# Designing a minibinder against a MarR family regulator

How does a small protein grip a surface where alanines and other nonpolar residues lie scattered among glutamates and arginines? Covering the nonpolar patches is favorable, but it also strips water from nearby charges, which then need new partners. This is the problem posed by our target, a DNA-binding MarR family transcriptional regulator from Actinomycetes. All structures and binding changes here come from a computer model that evaluates predicted interfaces, not from measurement.

Target sequence: MGEFVATEERRKSLLEALGAAAREQGDLTVRHRDVMGARLGLGPTEEKTLDLLRRSGPLTAGEIAQRAGLAPATVSGLIDRLEGKWLVRRVRDLTDRRRVIVEINHERLAGFAELFEPYAAALERVYAHYTDDELAVILDWVHRSTAAQAEAVRALAGE

Starting minibinder, 91 residues: DDDDDFEFLDSYDVNDAFQIVFFAYLSAKREARRTGDREVARRALRRADRIAEKALRFLERKKPNPLNLLASLRRFAGILRKKAEKAIAAQ

The binder engages mainly through helices 1 and 3. Each design makes substitutions in the baseline, meaning the best binder so far.

## 1. F18L/R30N

In binder helix 1, Phe18 rests against target His106, while Arg30 lies along target Glu117 and Ala121 and forms a salt bridge with Glu124. The design is predicted to bind far more weakly, with no reliable placement on the target. Losing the aromatic ring, the long cationic side chain or both could be responsible.

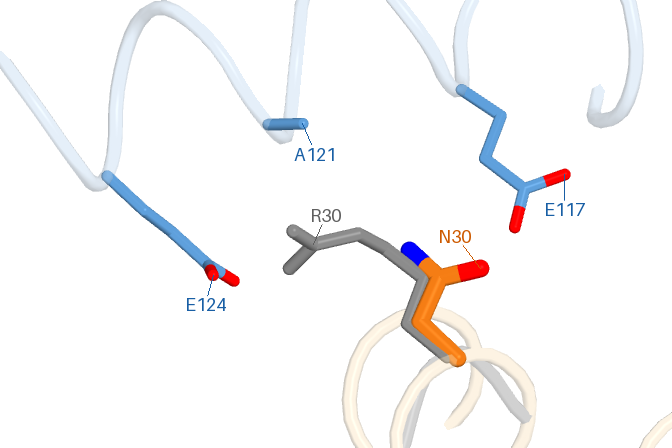
R30N overlaid on the baseline pose, with the old side chain gray, the new one orange and target Glu117, Ala121 and Glu124 blue. Dashes in these pictures mark polar contacts in a single prediction; the discussion ignores those that don't recur across predictions.

## 2. D13Y/S72I

The binder's loop residue Asp13 grazes target Arg55, and its Ser72, in helix 3, hydrogen-bonds to target Glu103. Computed binding goes down sharply, and the binding geometry is uncertain. Branched isoleucine may crowd a spot suited to serine, though the tyrosine could also contribute.

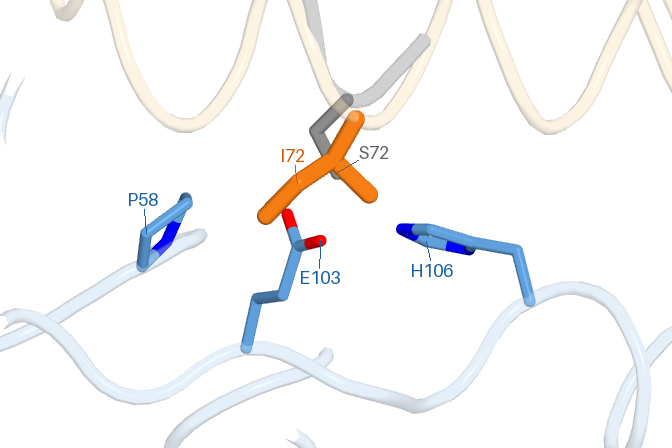
S72I overlaid on the baseline pose, near target Pro58, Glu103 and His106.

## 3. L67F/S72H

In binder helix 3, Leu67 contacts target Leu94 and Thr95, and Ser72 bonds to target Glu103. This design ranks far worse, and its contacts cannot be trusted. Both replacements add bulk, so crowding is plausible.

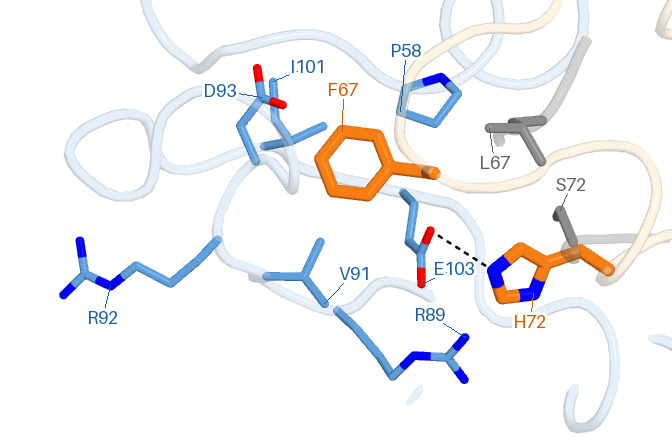
L67F/S72H among target residues including Pro58, Asp93, Ile101 and Glu103.

## 4. K29Y/L69I

Binder Lys29, in helix 1, pairs with target Glu114, and binder Leu69, in helix 3, sits against target Pro58. Computed binding is essentially unchanged, so the baseline stays.

Tyr29 leans on target Glu114 without a salt bridge, and Ile69 only brushes the target's Ser56–Pro58 stretch. Meanwhile binder Asn15 gains a backbone hydrogen bond to target Arg54, and binder Leu26 reaches target Ala113 and Phe116. These gains may offset the losses.

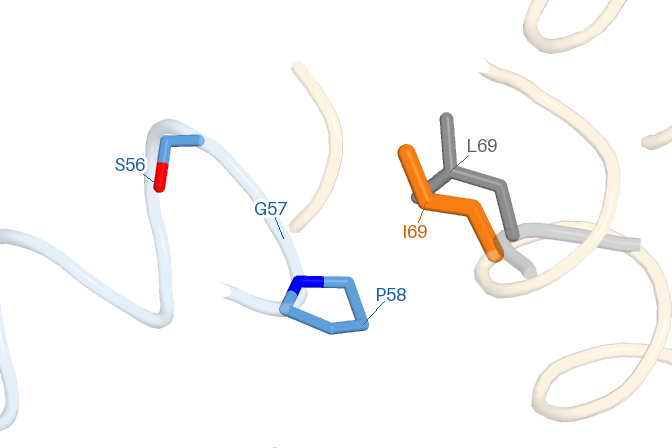
L69I beside target Ser56, Gly57 and Pro58.

## 5. D13E/I79N

Binder Asp13 lightly touches target Arg55, while binder Ile79, in helix 3, covers target Glu107 and Ala110. The pair is predicted to impair binding severely, and no dependable complex emerges. Since D13E preserves charge, the likelier cause is placing a polar amide on a nonpolar contact.

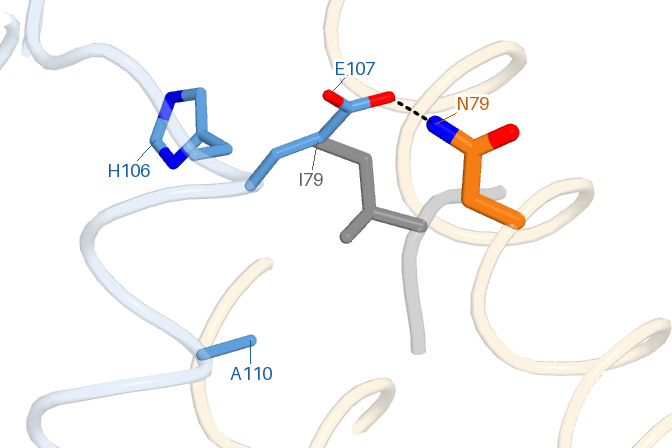
I79N beside target His106, Glu107 and Ala110.

## 6. L67F/L80P

In binder helix 3, Leu67 meets target Leu94 and Thr95, while Leu80 just reaches target Ala110. The design ranks far worse and lacks a credible pose. Proline has no backbone amide hydrogen and may disrupt the helix, although L67F cannot be cleared.

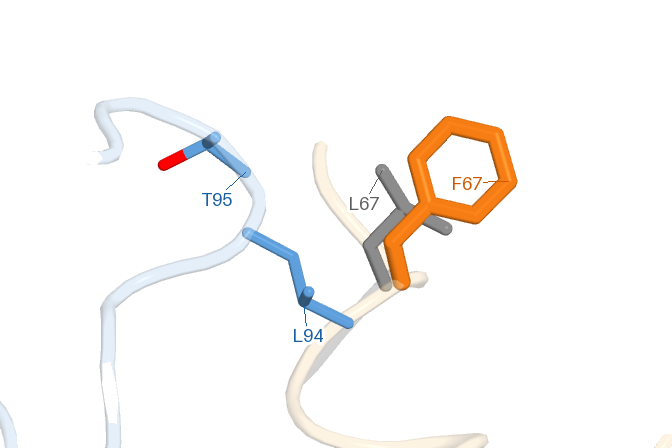
L67F superimposed on the baseline pose, near target Leu94 and Thr95.

## 7. R33G/L80P

Binder Arg33, in helix 1, forms a salt bridge with target Glu117, and binder Leu80 skims target Ala110. These substitutions are expected to hurt greatly, and the model cannot place the binder with confidence. Glycine and proline both tend to destabilize helices, so damage to the fold may compound the missing charge.

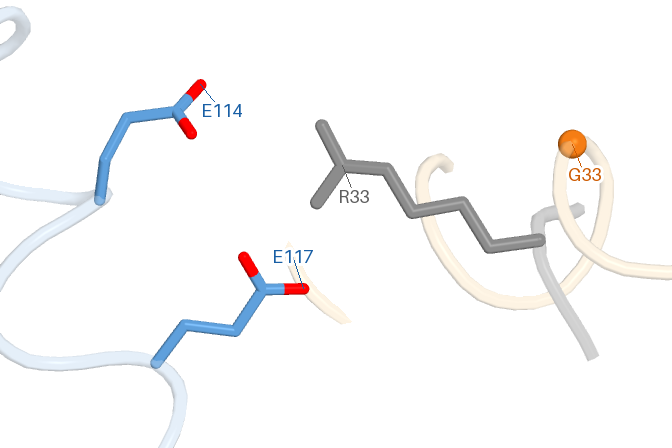
R33G overlaid on the baseline pose, near target Glu114 and Glu117.

## 8. D13Y/I79K

Binder Asp13 makes marginal contact with target Arg55, and binder Ile79 lies against target Glu107 and Ala110. Computed binding falls steeply, leaving the interface unresolved. Lysine could in principle pair with Glu107, but this result and design 5 suggest that the spot prefers a nonpolar side chain. Both designs also alter binder position 13, which limits the inference.

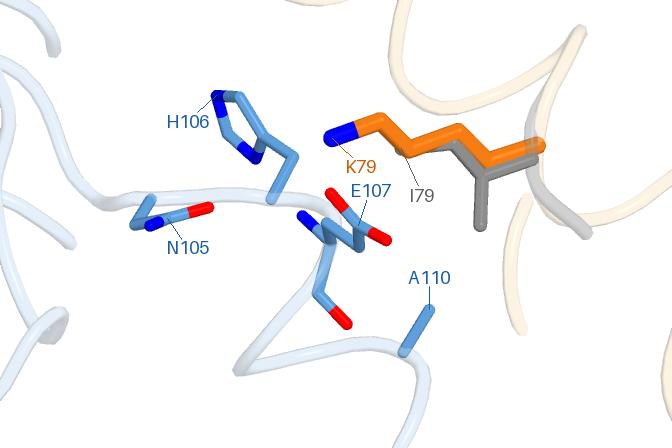
I79K superimposed on the baseline pose, near target His106, Glu107 and Ala110.

## 9. R30D/L69K

Binder Arg30 pairs with target Glu124, and binder Leu69 covers target Pro58. The design is predicted to bind much more weakly, with no well-defined arrangement. Aspartate probably repels the target's glutamates, and lysine may be a poor partner for the proline ring.

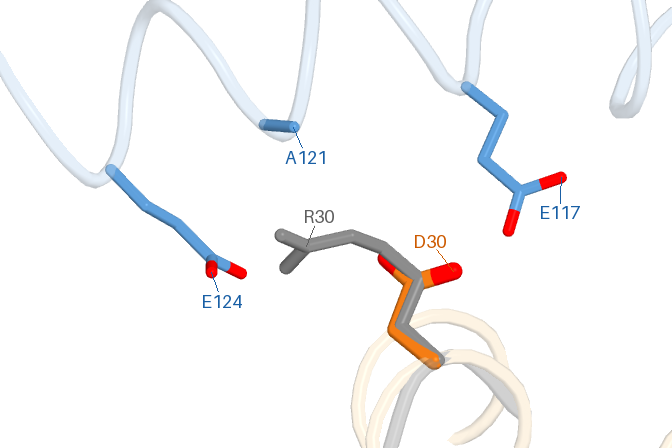
R30D overlaid on the baseline pose, near target Glu117, Ala121 and Glu124.

## 10. R33E/K83R

Binder Arg33 bridges to target Glu117, and binder Lys83, in helix 3, touches target Ala110. This design ranks worse, and its pose is uncertain. Reversing a charge opposite Glu117 seems more costly than exchanging one cation for another.

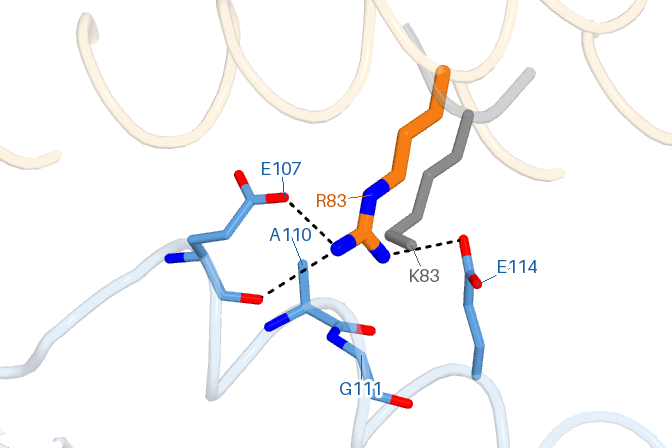
K83R near target Glu107, Ala110, Gly111 and Glu114.

## 11. K29A/S72D

Binder Lys29 and Ser72 interact with target Glu114 and Glu103, respectively. The pair is predicted to impair binding greatly and yields no trustworthy contacts. Design 4 tolerates losing Lys29, so suspicion falls more on placing aspartate beside the negative Glu103.

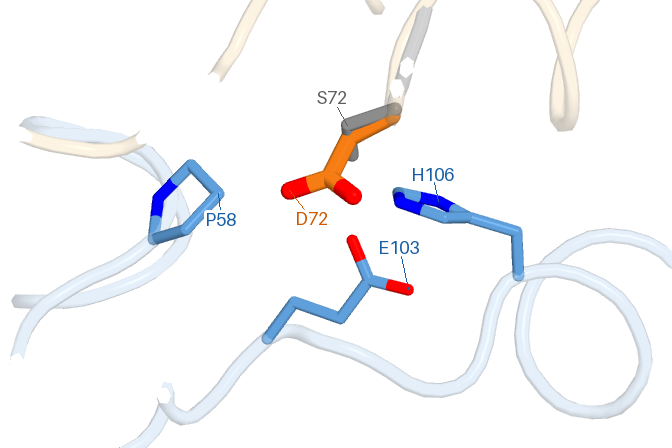
S72D superimposed on the baseline pose, near target Pro58, Glu103 and His106.

## 12. D13T/N68Q

Binder Asp13 grazes target Arg55. Binder Asn68, in helix 3, contacts target Pro58 and Ile101 and hydrogen-bonds to Asp93 and the Leu94 backbone. The design ranks about the same, so the starting binder remains the baseline.

Thr13 still only brushes Arg55. Gln68 keeps the backbone bond but exchanges target Asp93 for Glu103, perhaps an even trade. Elsewhere, binder Ser27 and Arg30 gain contacts with target Glu124, and binder Lys29 pairs with target Glu117.

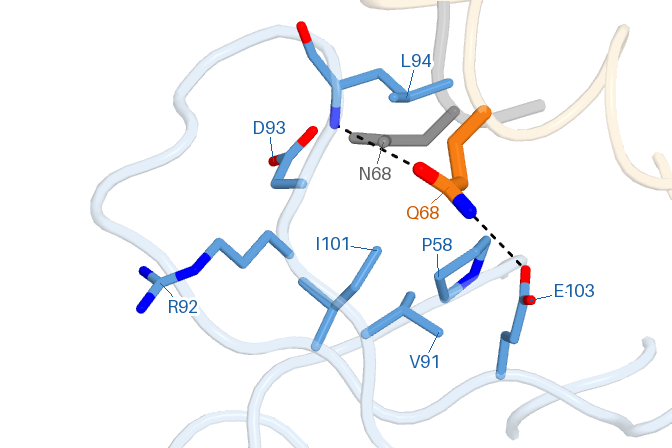
N68Q among target residues including Pro58, Asp93, Leu94, Ile101 and Glu103.

## 13. S27N/F76L

Binder Ser27, in helix 1, has no persistent target contact, whereas binder Phe76, in helix 3, lies on target His106 and Ala110. Computed binding goes far down, with no convincing docked structure. Leucine may fail to fill the ring's space, though an effect of Asn27 remains possible.

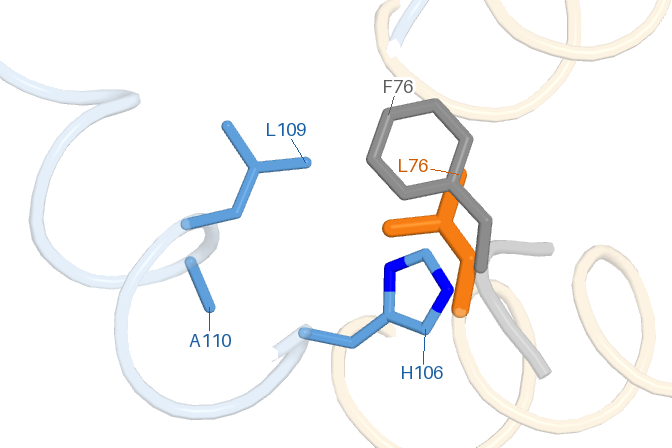
F76L beside target His106, Leu109 and Ala110.

## 14. L9R/E85L

Neither Leu9, in the binder's N-terminal loop, nor Glu85, in its helix 3, consistently touches the target. The design is predicted to bind far more tightly and becomes the baseline.

Arg9 lies against target His143 and hydrogen-bonds to it. Binder Val14 now meets target Arg55 and Gly57, and binder Asn15 bonds backbone to backbone with target Arg54. Binder Phe8 leaves target Leu139, and binder Asn68 and Ser72 lose their bonds to target Asp93 and Glu103. Arginine may anchor the loop and settle the start of helix 1. Leu85 makes no lasting target contact but could help indirectly, so neither substitution earns sole credit.

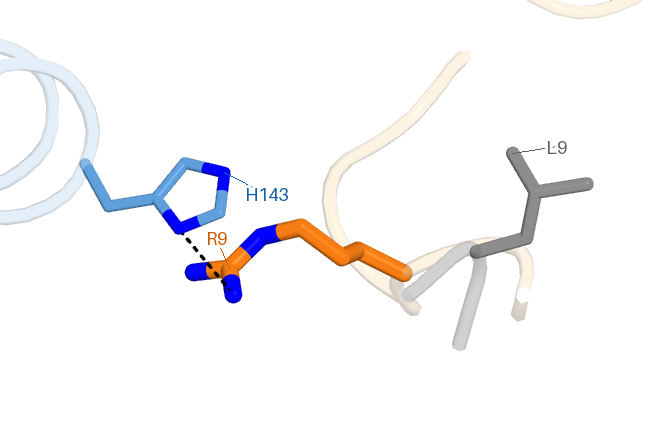
L9R beside target His143.

## 15. N68Q/I79V

Binder Asn68 now hydrogen-bonds to the backbone of target Arg92 and Leu94, while binder Ile79 still covers target Glu107 and Ala110. The pair is expected to hurt and is not kept.

Gln68 stays in contact but loses those bonds, and Val79 retains the same partners with a smaller side chain. Binder Asp13 and Val14 also lose contacts around target Arg55 and Ser56. Glutamine, tolerated in design 12 where it keeps a backbone bond, may be too long for this arrangement, or valine may cover too little.

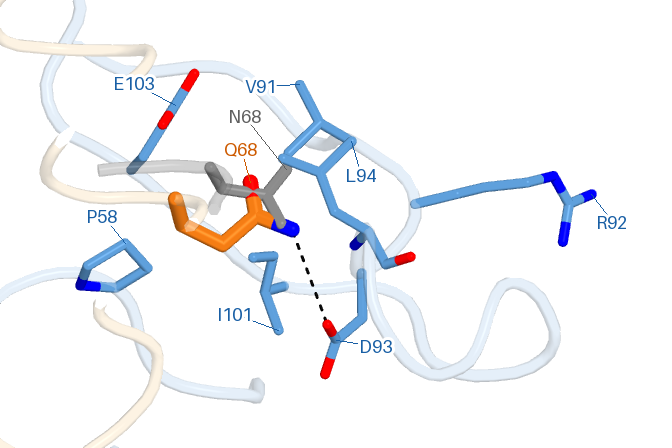
N68Q among target residues including Arg92, Asp93, Leu94 and Ile101.

## 16. F22L/A71R

Binder Phe22, in helix 1, rests on target Ala113 and Phe116, while binder Ala71, in helix 3, has no regular partner. Computed binding goes up, and both substitutions enter the baseline.

Leu22 keeps the same neighbors. Arg71 stretches along target Leu94 and forms a salt bridge with Glu103. Binder Leu26 loses contact with target Ala120, and binder Ser72 loses a hydrogen bond to target His106. The new charge pair plausibly outweighs these losses, although leucine may also fit better.

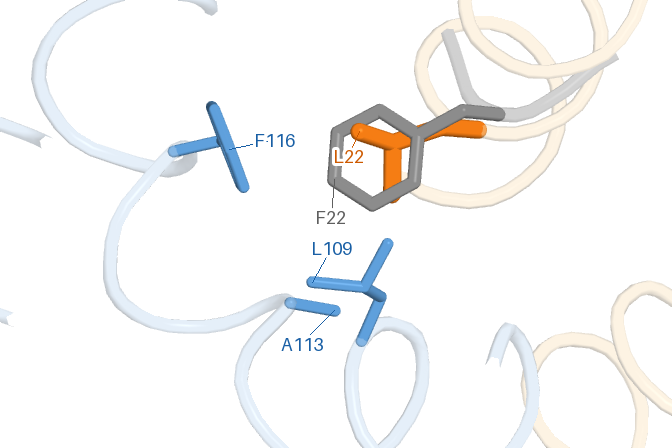
F22L near target Leu109, Ala113 and Phe116.

## 17. F18Y/N65D

Binder Phe18 contacts target His106, and the binder's loop residue Asn65 touches target Thr95. The design is predicted to bind more weakly, so the baseline stands.

Both contacts persist, but Asp65 brings a negative charge close to target Asp93. That repulsion, or the added tyrosine hydroxyl, may outweigh the contacts that binder Arg30 and Ser72 gain with target Glu124 and His106.

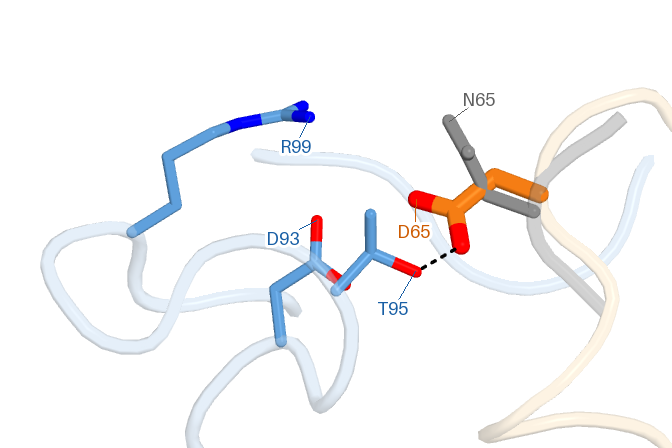
N65D near target Asp93, Thr95 and Arg99.

## 18. R9T/F76D

Binder Arg9 lies against target His143, and binder Phe76 spans target His106, Leu109 and Ala110. The design ranks far worse.

The binder shifts, Thr9 finds no stable partner, and binder Asp13 and Val14 release target Arg55. Asp76 pairs with target Arg89 and bonds to the His106 backbone, but leaves Leu109 and Ala110. These polar contacts apparently cannot compensate for losing the aromatic packing and the loop's attachment.

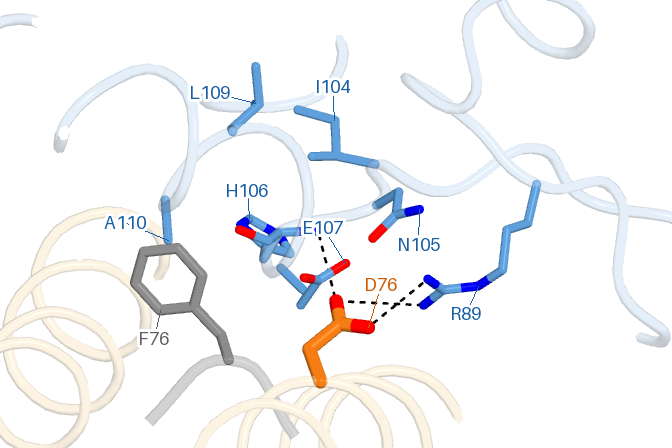
F76D among target residues including Arg89, His106, Leu109 and Ala110.

## What the target wants

The best binder overall is design 16, which carries L9R/F22L/A71R/E85L. It ranks far better than the start, and its interface is predicted with confidence.

Final sequence: DDDDDFEFRDSYDVNDAFQIVLFAYLSAKREARRTGDREVARRALRRADRIAEKALRFLERKKPNPLNLLRSLRRFAGILRKKALKAIAAQ

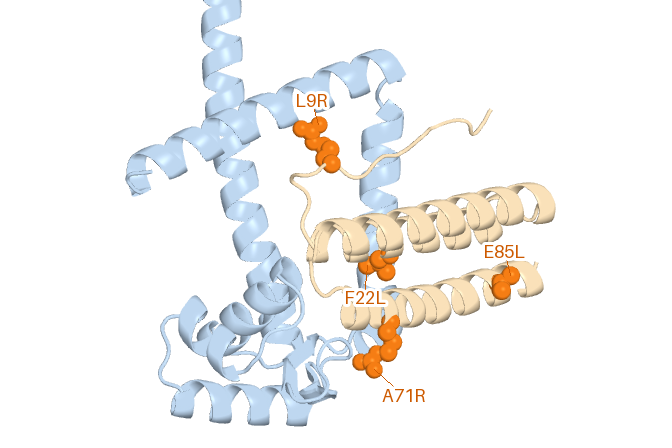
The final complex, with the target pale blue, the binder pale orange and side chains that differ from the start as orange spheres.

Because substitutions always come in pairs here, preferences at single positions are inferences.

The predictions favor a nonpolar center. Binder Phe18, Phe76 and Ile79 cover the target helix from His106 to Ala110, while binder Leu22 and Leu26 cover target Ala113 and Phe116. Position 22 needs no aromatic ring.

Around this center, they favor long, positive side chains facing the target's glutamates: binder Arg30 with Glu124, Arg33 with Glu117 and Arg71 with Glu103. Binder Lys29 appears more replaceable. At the edges, they favor binder Arg9 against target His143, backbone bonds from binder Val14 and Asn15 to target Arg55 and Arg54, and binder Asn68 bonding to the target backbone at Arg92 and Leu94.

They disfavor acidic residues at binder positions 30, 33, 65 and 72, all near target carboxylates. They also weigh against extra bulk at 67 or 72, smaller or polar replacements at 76 and 79, and proline within helix 3.